Editing a nanobody against an Lrp/AsnC family regulator

The target is an Lrp/AsnC family transcriptional regulator from Actinomycetota, possibly a single domain of it.

Target sequence: MVRAYVLIKVESGRTRDIIELLRELPTVERADSVTGPIDIIALVNADDPRALADLIFRSVQTMQGVKETDTRIVVDG

Starting nanobody and first baseline, numbered sequentially rather than by an antibody scheme: EVQLLESGGGLVQAGDSLRLSCAASGRTSSIRTMGWFRQAPGKEREFVAAIHLRVGYTYYADSVKGRFTISRDNAKNTVYLQMNSLKPEDTAIYYCAADTNEDTLLFGDEDEYDYWGQGTQVTVSS

Backbone model:
């Protein structure tokens, strides 16, 4: 089990769509709109590092409207 | 099971508009995403557009962005593809597809789609 915060920047006007889309994935525990330079923080739980990479690179980064992602793996929680 | 029935294909002239429909029946509550693919003679089938049914999120191939609009009517279990400014290169068989995968959202990947319609012919003459 790998737990991570995924920091997501999106194109203007796409935050609501992308949050709702992220919430459809069973690996996404929560996704929130936040203040500051990052638009969305998602808390994800993946079975292993490969599953995390698949979520990020195949699903999240391919969503139209996602500009960049930054993944922070939880080391103590 | 899920069945998909396309309609609205035909012969039109370049610059014309056409609207395709795809009605889903059967276990439609399992469908998360519906999409359109097309296959021209002698070419591989290619992605056109997709829509997430609950969220309404849309995803388009670059070749049709700005000209085609996908939409949904969830009460009728139907999706539509409005095709404007049609070109001869849009000539193809258009297939409706449905994705019931709960683990991933890969809108442009045809391997993610579990159910397919029979296709409807669109021919755009010059």
């Amino acid at each position: 089990m790998v737990r991570a915060y995924v920091l997501i920047k999106v194109e203007s006007g796409r935050t609501r769509d992308i949050i709702e889309l992220l919430r459809e994935l069973p690996t996404v525990e929560r996704a929130d709109s936040v203040t500051g330079p990052i638009d969305i923080i998602a808390l994800v739980n993946a079975d292993d590092p490969r599953a995390l990479a698949d979520l990020i690179f195949r699903s999240v980064q391919t969503m139209q409207g996602v500009k960049e992602t930054d993944t922070r793996i939880v080391v103590d929680g | 099971e899920v069945q998909l029935l396309e309609s609205g294909g035909g012969l039109v002239q370049a610059g014309d508009s056409l609207r395709l429909s795809c009605a889903a029946s059967g276990r439609t509550s399992s469908i998360r995403t519906m999409g359109w693919f097309r296959q021209a003679p002698g070419k591989e089938r290619e992605f056109v557009a997709a829509i997430h049914l609950r969220v309404g999120y849309t995803y388009y191939a670059d070749s049709v962005k700005g000209r085609f609009t996908i939409s949904r009517d969830n009460a009728k279990n139907t999706v539509y593809l409005q095709m404007n400014s049609l070109k001869p290169e849009d000539t193809a068989i258009y297939y409706c597809a449905a994705d019931t995968n709960e683990d991933t959202l890969l809108f442009g990947d045809e391997d993610e789609y579990d159910y397919w319609g029979q296709g409807t012919q669109v021919t755009v003459s010059s």

All structures and binding effects described here are predicted by computer, and none has been measured in a laboratory.

The first design edits the binder at Tyr57Arg and Thr58Ile in CDR2 and Asp103Gly in CDR3. Tyr57 rests against target Leu21 and hydrogen-bonds to the backbone of Gln64. Thr58 only grazes target Arg14 and Gln64, as Asp103 does Leu25 and Pro26. Are these edits expected to enhance or reduce affinity?

Result: Expected to reduce it greatly. No reliable complex emerges, so there are no new contacts to read, and this design alone cannot say which edit is responsible.

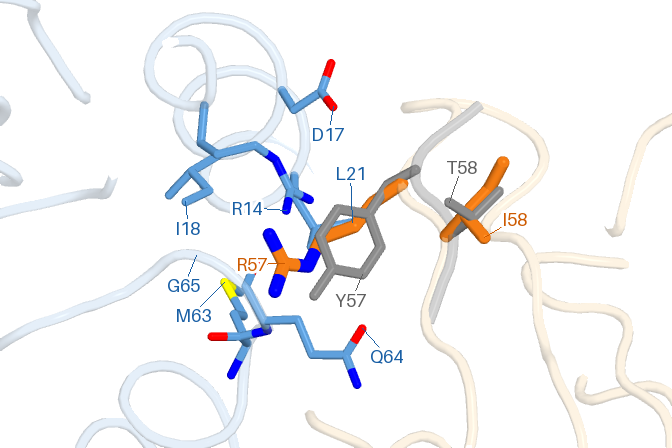
Tyr57Arg and Thr58Ile, overlaid on the baseline pose near target Arg14, Leu21 and Gln64, with old side chains gray, new ones orange and target residues blue. Throughout, dashed lines are the polar contacts of just the one model drawn; the description keeps to bonds found in a majority of the models.

Binder Leu105, in CDR3, lies against target Leu21 and Leu25. Does Leu105Gln leave the nanobody binding better or worse than the baseline?

Result: Worse, by prediction. Gln105 reaches the same two leucines, and binder Tyr57 adds contact with target Met63. A polar amide probably suits this greasy patch less well than a hydrocarbon does, so the edit is dropped.

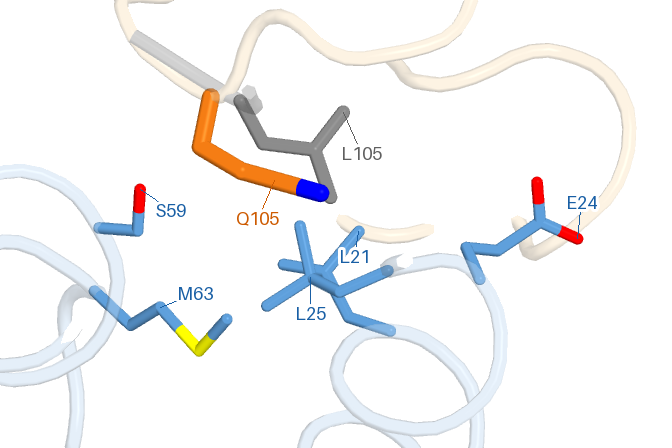
Leu105Gln beside target Leu21 and Leu25.

Should I expect Tyr57Arg alone, replacing the ring that meets target Leu21 and the Gln64 backbone, to leave binding intact or change it?

Result: Change it, with predicted binding much worse. The nanobody has no dependable placement, so this edit could by itself account for the first design's outcome. Arginine likely brings a flexible, charged chain where Leu21 favors a flat, nonpolar face.

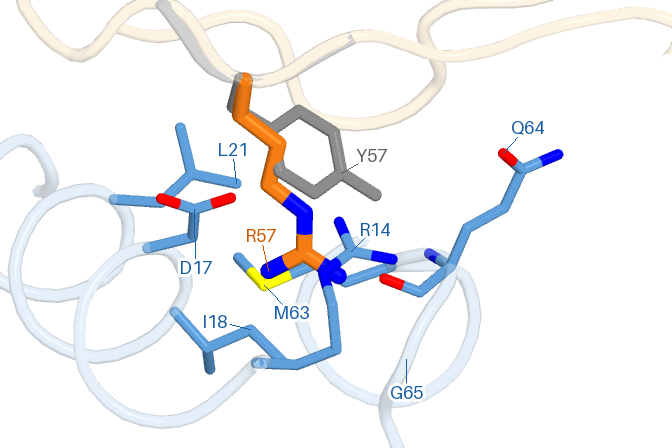
Tyr57Arg, overlaid on the baseline pose near target Leu21, Met63 and Gln64.

Binder Arg54, in CDR2, forms salt bridges with Glu20 and Glu24 on a target helix and also leans on Glu24. Is Arg54Tyr expected to raise or lower affinity?

Result: Expected to lower it sharply. The binding arrangement becomes uncertain. Tyrosine cannot form salt bridges, and losing the positive charge beside two glutamates is the likely cost.

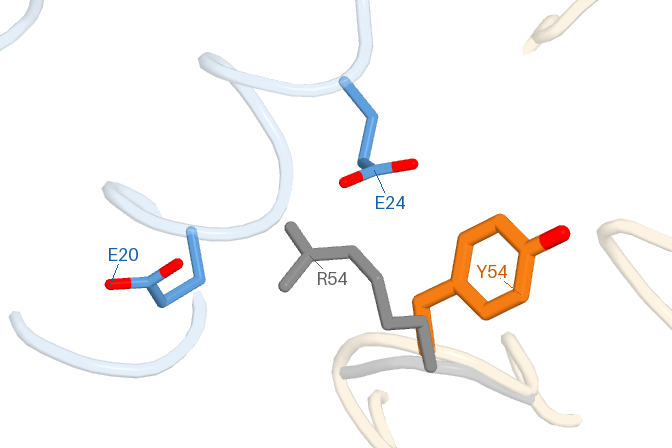
Tyr57's neighbor in CDR2, Arg54, edited to tyrosine and overlaid on the baseline pose near target Glu20 and Glu24.

Tyr57Trp puts a larger aromatic group in place of the tyrosine touching target Leu21 and Gln64. Does the nanobody bind better or worse?

Result: Much worse, as modelled, with no trustworthy pose. Being aromatic is evidently not enough, and the double ring may be too bulky for the space.

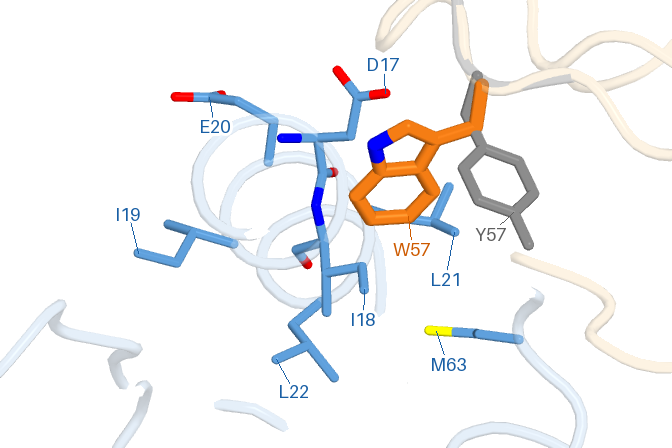
Tyr57Trp, overlaid on the baseline pose near target Asp17, Leu21 and Met63.

The next design combines Arg54Lys, Tyr59Gln and Leu106Phe. Arg54 pairs with target Glu20 and Glu24, Tyr59 in CDR2 lies against target Gln64, and Leu106 in CDR3 against target Arg58. Should I expect binding to hold steady or change?

Result: Change, for the better in the prediction, and all three edits enter the baseline. Lys54 keeps the salt bridge to Glu24 but not to Glu20. Gln59 and Phe106 retain their predecessors' partners, and the backbone of binder Thr58 gains a hydrogen bond to target Arg14. That bond may help, but no single edit can be credited.

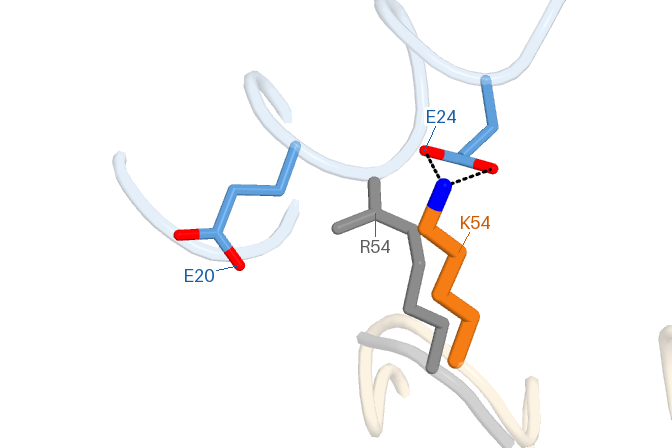
Arg54Lys beside target Glu20 and Glu24.

In this baseline, binder Tyr57 touches target Asp17, Leu21 and Met63 and still bonds to the Gln64 backbone. Is Tyr57Gln expected to enhance or reduce affinity?

Result: Expected to reduce it greatly, and the complex cannot be placed with confidence. Glutamine can donate a hydrogen bond, but it presumably cannot replace the ring's broad contact surface.

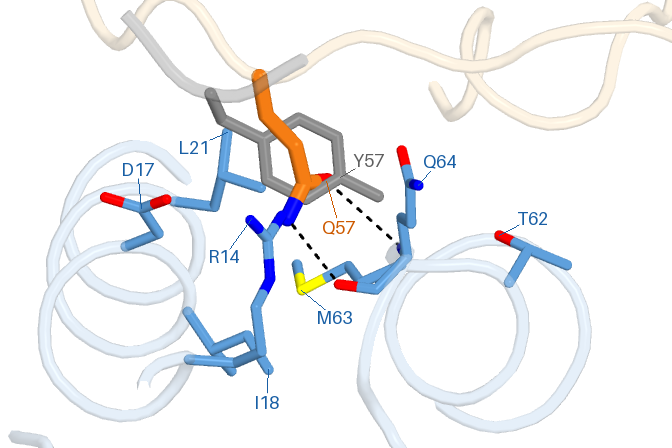
Tyr57Gln among target Asp17, Leu21, Met63 and Gln64.

Leu105Phe swaps the binder leucine on target Leu21 and Leu25 for an aromatic ring. Is binding better or worse than in the baseline?

Result: Predicted to be better, and the edit is carried forward. Phe105 covers both leucines plus target Glu24, and its backbone hydrogen-bonds to target Ser59. Binder Gln59 gains bonds to the backbones of target Thr62 and Gln64, while binder Phe106 reaches Thr62. The larger nonpolar side chain seems to fill the patch more fully and settle both loops.

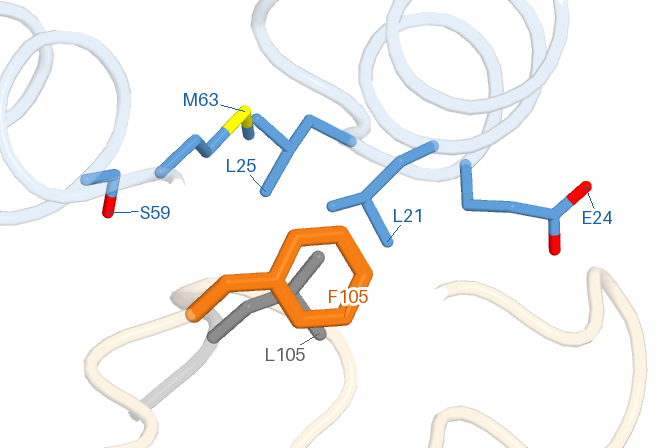
Leu105Phe beside target Leu21, Glu24, Leu25 and Ser59.

Binder Phe106 now rests on target Arg58 and Thr62. Should I expect Phe106Glu to preserve binding or change it?

Result: Change it, very much for the worse in the model, with no convincing pose. Although glutamate might pair with Arg58, this position appears to need nonpolar contact, perhaps with the arginine's hydrocarbon stem. Nearby target Asp54 could also repel an acid.

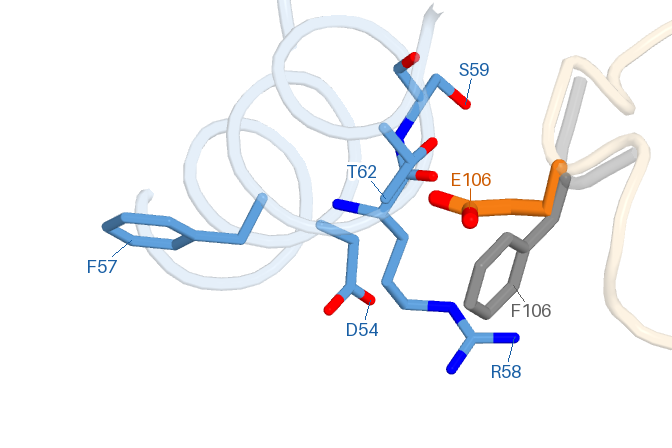
Phe106Glu, overlaid on the baseline pose near target Asp54, Arg58 and Thr62.

Phe106Leu restores the starting residue at that same spot against target Arg58 and Thr62. Is it expected to raise or lower affinity?

Result: Expected to do neither, and the baseline keeps Phe106. Leu106 holds on to Arg58 and loses Thr62 at little apparent cost. Either hydrophobic residue seems adequate, which hints that the earlier triple edit gained mainly through its other changes.

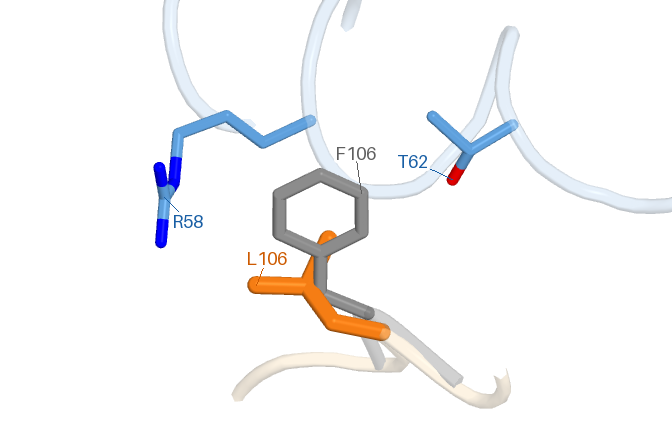
Phe106Leu beside target Arg58 and Thr62.

Another design brings together Arg32Val in CDR1 with Glu102Arg and Asp103Phe in CDR3. At this stage Arg32 forms a salt bridge with target Glu24. Glu102 just brushes target Glu24 and Pro26, and Asp103 brushes Leu25 and Pro26. Does the nanobody bind better or worse?

Result: Better, by computation, so all three join the baseline. Val32 has no lasting contact and Arg102 stays peripheral, while Phe103 settles on target Pro26. Binder Phe105 adds a backbone bond to target Thr62, and binder Tyr57 loses target Met63. Laying a ring on proline and removing acids near Glu24 are both plausible gains, but their shares cannot be separated.

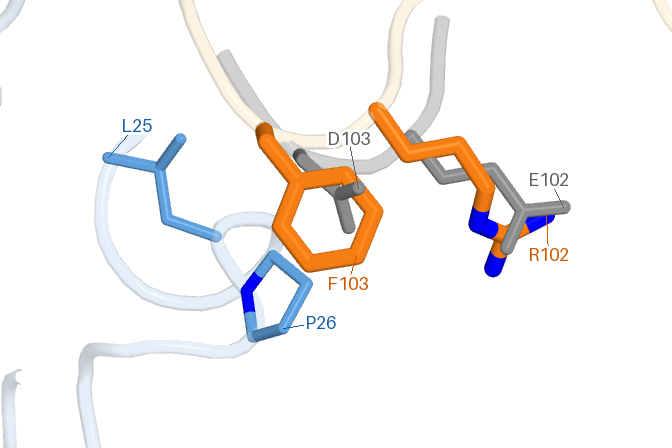
Asp103Phe and Glu102Arg beside target Leu25 and Pro26.

Binder Tyr57 now contacts target Asp17, Leu21 and the Gln64 backbone. Should I expect Tyr57Arg to leave binding intact in this setting, or change it?

Result: Change it, with a large predicted loss. Once more no reliable complex forms in the model. Neither the gains elsewhere nor a possible charge pair with Asp17 appears to make up for the ring.

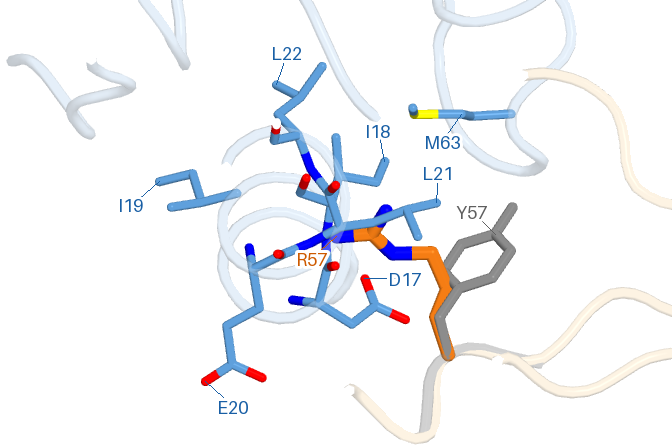
Tyr57Arg, overlaid on the baseline pose near target Asp17, Glu20 and Leu21.

The following design carries Gln59Tyr, Phe103Tyr and Phe105Leu. Gln59 bonds to the backbones of target Thr62 and Gln64, and Phe103 sits on target Pro26. Phe105 covers target Leu21, Glu24 and Leu25, with backbone bonds to Ser59 and Thr62. Are these edits expected to enhance or reduce affinity?

Result: Expected to reduce it greatly. Tyr59 touches Gln64 but makes neither hydrogen bond, Tyr103 stays on Pro26, and Leu105 loses Glu24 and Thr62. Binder Tyr57 also leaves target Asp17, and binder Thr58 loses its bond to target Arg14. The reversions at 59 and 105 are the likeliest causes, though neither is isolated here.

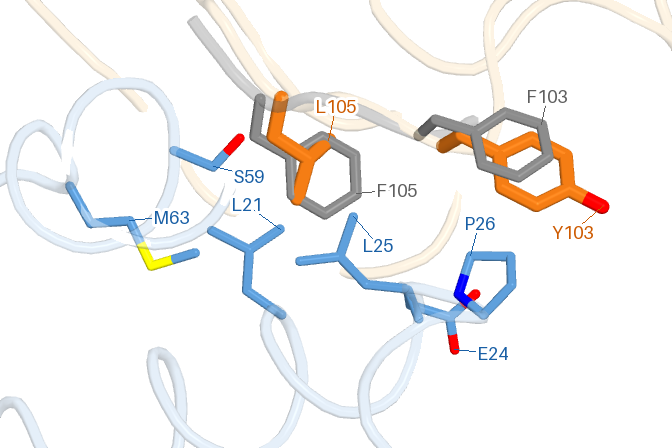
Phe105Leu and Phe103Tyr beside target Leu21, Glu24, Leu25 and Pro26.

Lys54Arg, Phe105Ile and Phe106Met replace the lysine paired with target Glu24, the ring over Leu21, Glu24 and Leu25, and the ring on Arg58 and Thr62. Is binding better or worse than in the baseline?

Result: Predicted to be much worse. Arg54 keeps the Glu24 salt bridge, but Ile105 loses Glu24 and its backbone bond to Thr62, and Met106 touches only Arg58. Since leucine serves at 106 with that same lone contact, suspicion falls mostly on the loss of Phe105, without proof.

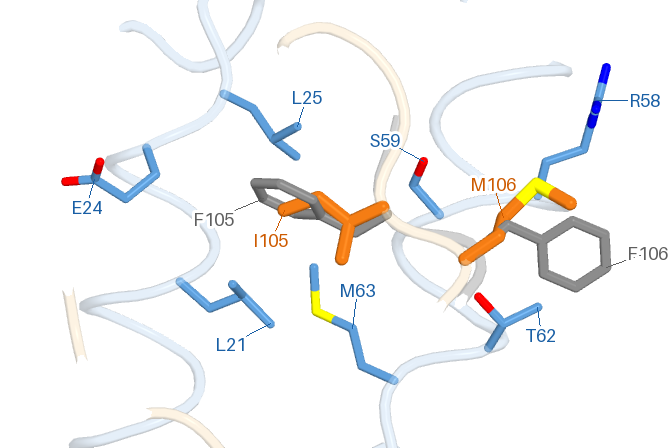
Phe105Ile and Phe106Met beside target Leu21, Leu25, Arg58 and Thr62.

Binder Thr104, in CDR3, makes only glancing contact with target Leu25 and Ser59. Should I expect Thr104Ile to leave binding as it is, or change it?

Result: Change it, for the better as modelled, and Ile104 enters the baseline. It lies against target Asp54 and Arg58, although binder Phe105 gives up its backbone bond to target Thr62. Isoleucine keeps threonine's branched shape while adding nonpolar surface, which probably fits more closely against this helix.

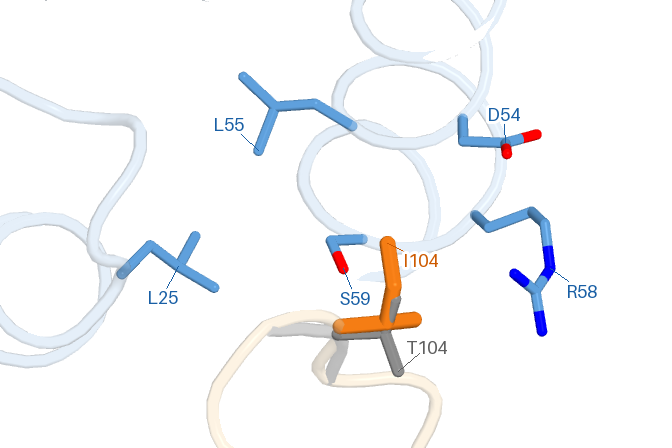
Thr104Ile beside target Leu25, Asp54, Arg58 and Ser59.

Tyr57Phe, Phe103Tyr and Phe106Leu come as a set. Tyr57 meets target Asp17, Leu21 and the Gln64 backbone, Phe103 meets Pro26, and Phe106 meets Arg58 and Thr62. Is the set expected to raise or lower affinity?

Result: Expected to do neither, so the baseline stands. Phe57 loses the hydrogen bond but lies against target Asp17, Ile18 and Leu21. Tyr103 only skims Leu25 and Pro26, and Leu106 keeps Arg58. Binder Ile104 gains target Ser59, while a salt bridge from binder Glu112 to target Arg58 disappears. The ring at 57 seems to matter more than its hydroxyl, though the other edits could mask a cost.

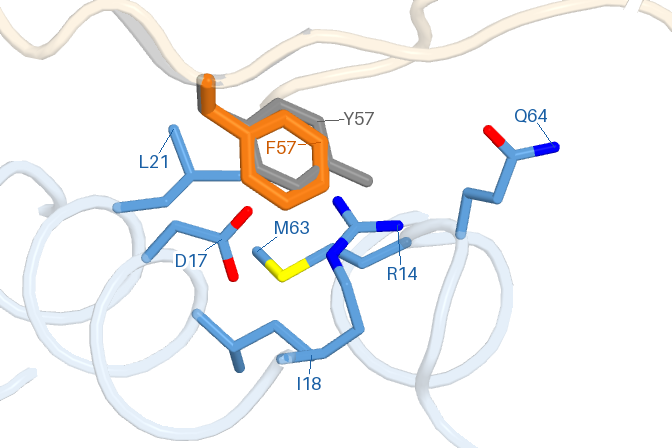
Tyr57Phe beside target Asp17, Ile18, Leu21 and Gln64.

Tyr57Met, Phe106Tyr and Phe107Arg alter three binder rings. Tyr57 touches target Asp17, Leu21 and Gln64, Phe106 touches Arg58 and Thr62, and Phe107 in CDR3 touches Leu21. Does the nanobody bind better or worse?

Result: Much worse in the prediction, with no dependable pose. Two rings around Leu21 vanish and a charge arrives, a likely explanation, but the damage cannot be assigned to one edit.

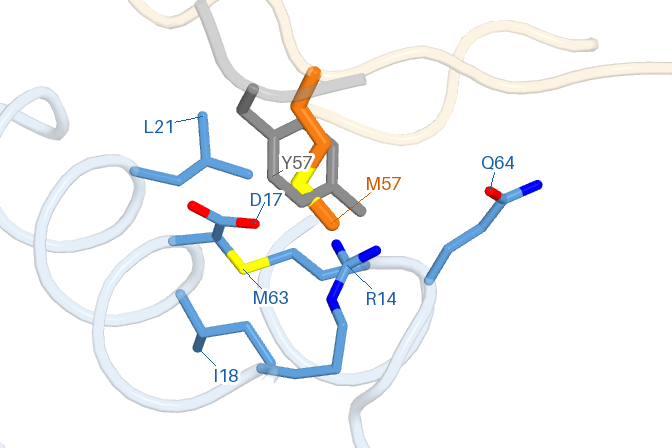
Tyr57Met among target Asp17, Ile18, Leu21 and Met63.

Tyr57His puts a smaller, more polar ring where tyrosine meets target Asp17, Leu21 and the Gln64 backbone. Should I expect binding to stay intact or change?

Result: Change, with predicted binding far weaker. His57 still touches Asp17 and Leu21 and hydrogen-bonds to Asp17, and binder Gln59 gains target Met63. However, the bond from position 57 to Gln64 is gone, as is the one from binder Thr58 to target Arg14. Because phenylalanine also lacks the Gln64 bond, histidine's size and polarity are the more likely problem.

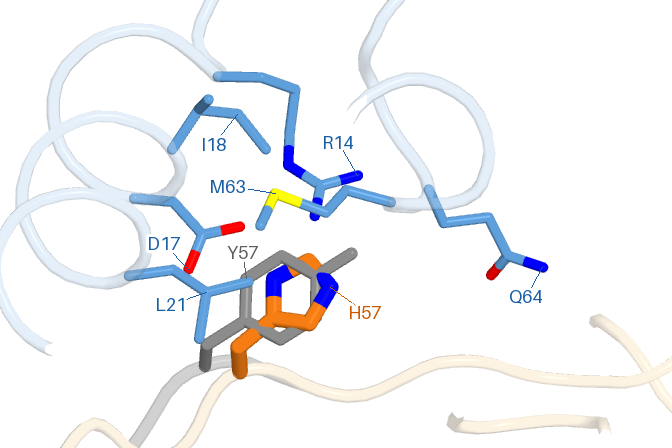
Tyr57His beside target Arg14, Asp17, Leu21 and Gln64.

The best design overall is the baseline reached with Thr104Ile. It carries Arg32Val, Arg54Lys, Tyr59Gln, Glu102Arg, Asp103Phe, Thr104Ile, Leu105Phe and Leu106Phe, and is predicted to bind far better than the starting nanobody, with a confidently modelled interface.

Final sequence: EVQLLESGGGLVQAGDSLRLSCAASGRTSSIVTMGWFRQAPGKEREFVAAIHLKVGYTQYADSVKGRFTISRDNAKNTVYLQMNSLKPEDTAIYYCAADTNRFIFFFGDEDEYDYWGQGTQVTVSS

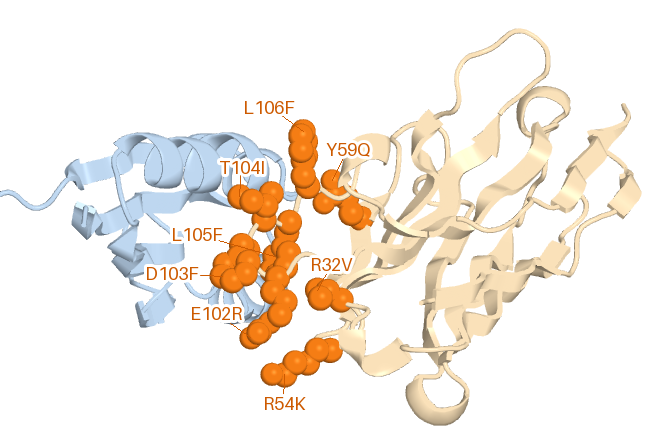
The whole final complex, with the target pale blue, the binder pale orange and side chains that differ from the start shown as orange spheres.

What does this target want from a binder? The predictions favor nonpolar cover around target Leu21 and Leu25, supplied chiefly by binder Tyr57, Phe105 and Phe107, with His52 and Val55 alongside. Position 57 appears to need a single six-membered aromatic ring, tyrosine or probably phenylalanine. At 105, phenylalanine is favored over leucine, and leucine over glutamine. Against target Arg58, the predictions favor isoleucine at binder position 104 and phenylalanine or leucine at 106.

Around that core, they favor a positive charge at binder position 54 facing target Glu24. Binder Gln59, which bonds to the backbones of target Thr62 and Gln64, and Phe103, on target Pro26, also belong to the favored design, though neither is tested alone. The substitutions to avoid, by these predictions, are arginine, glutamine, histidine or tryptophan at 57, tyrosine at 54, a polar or smaller side chain at 105, and glutamate at 106.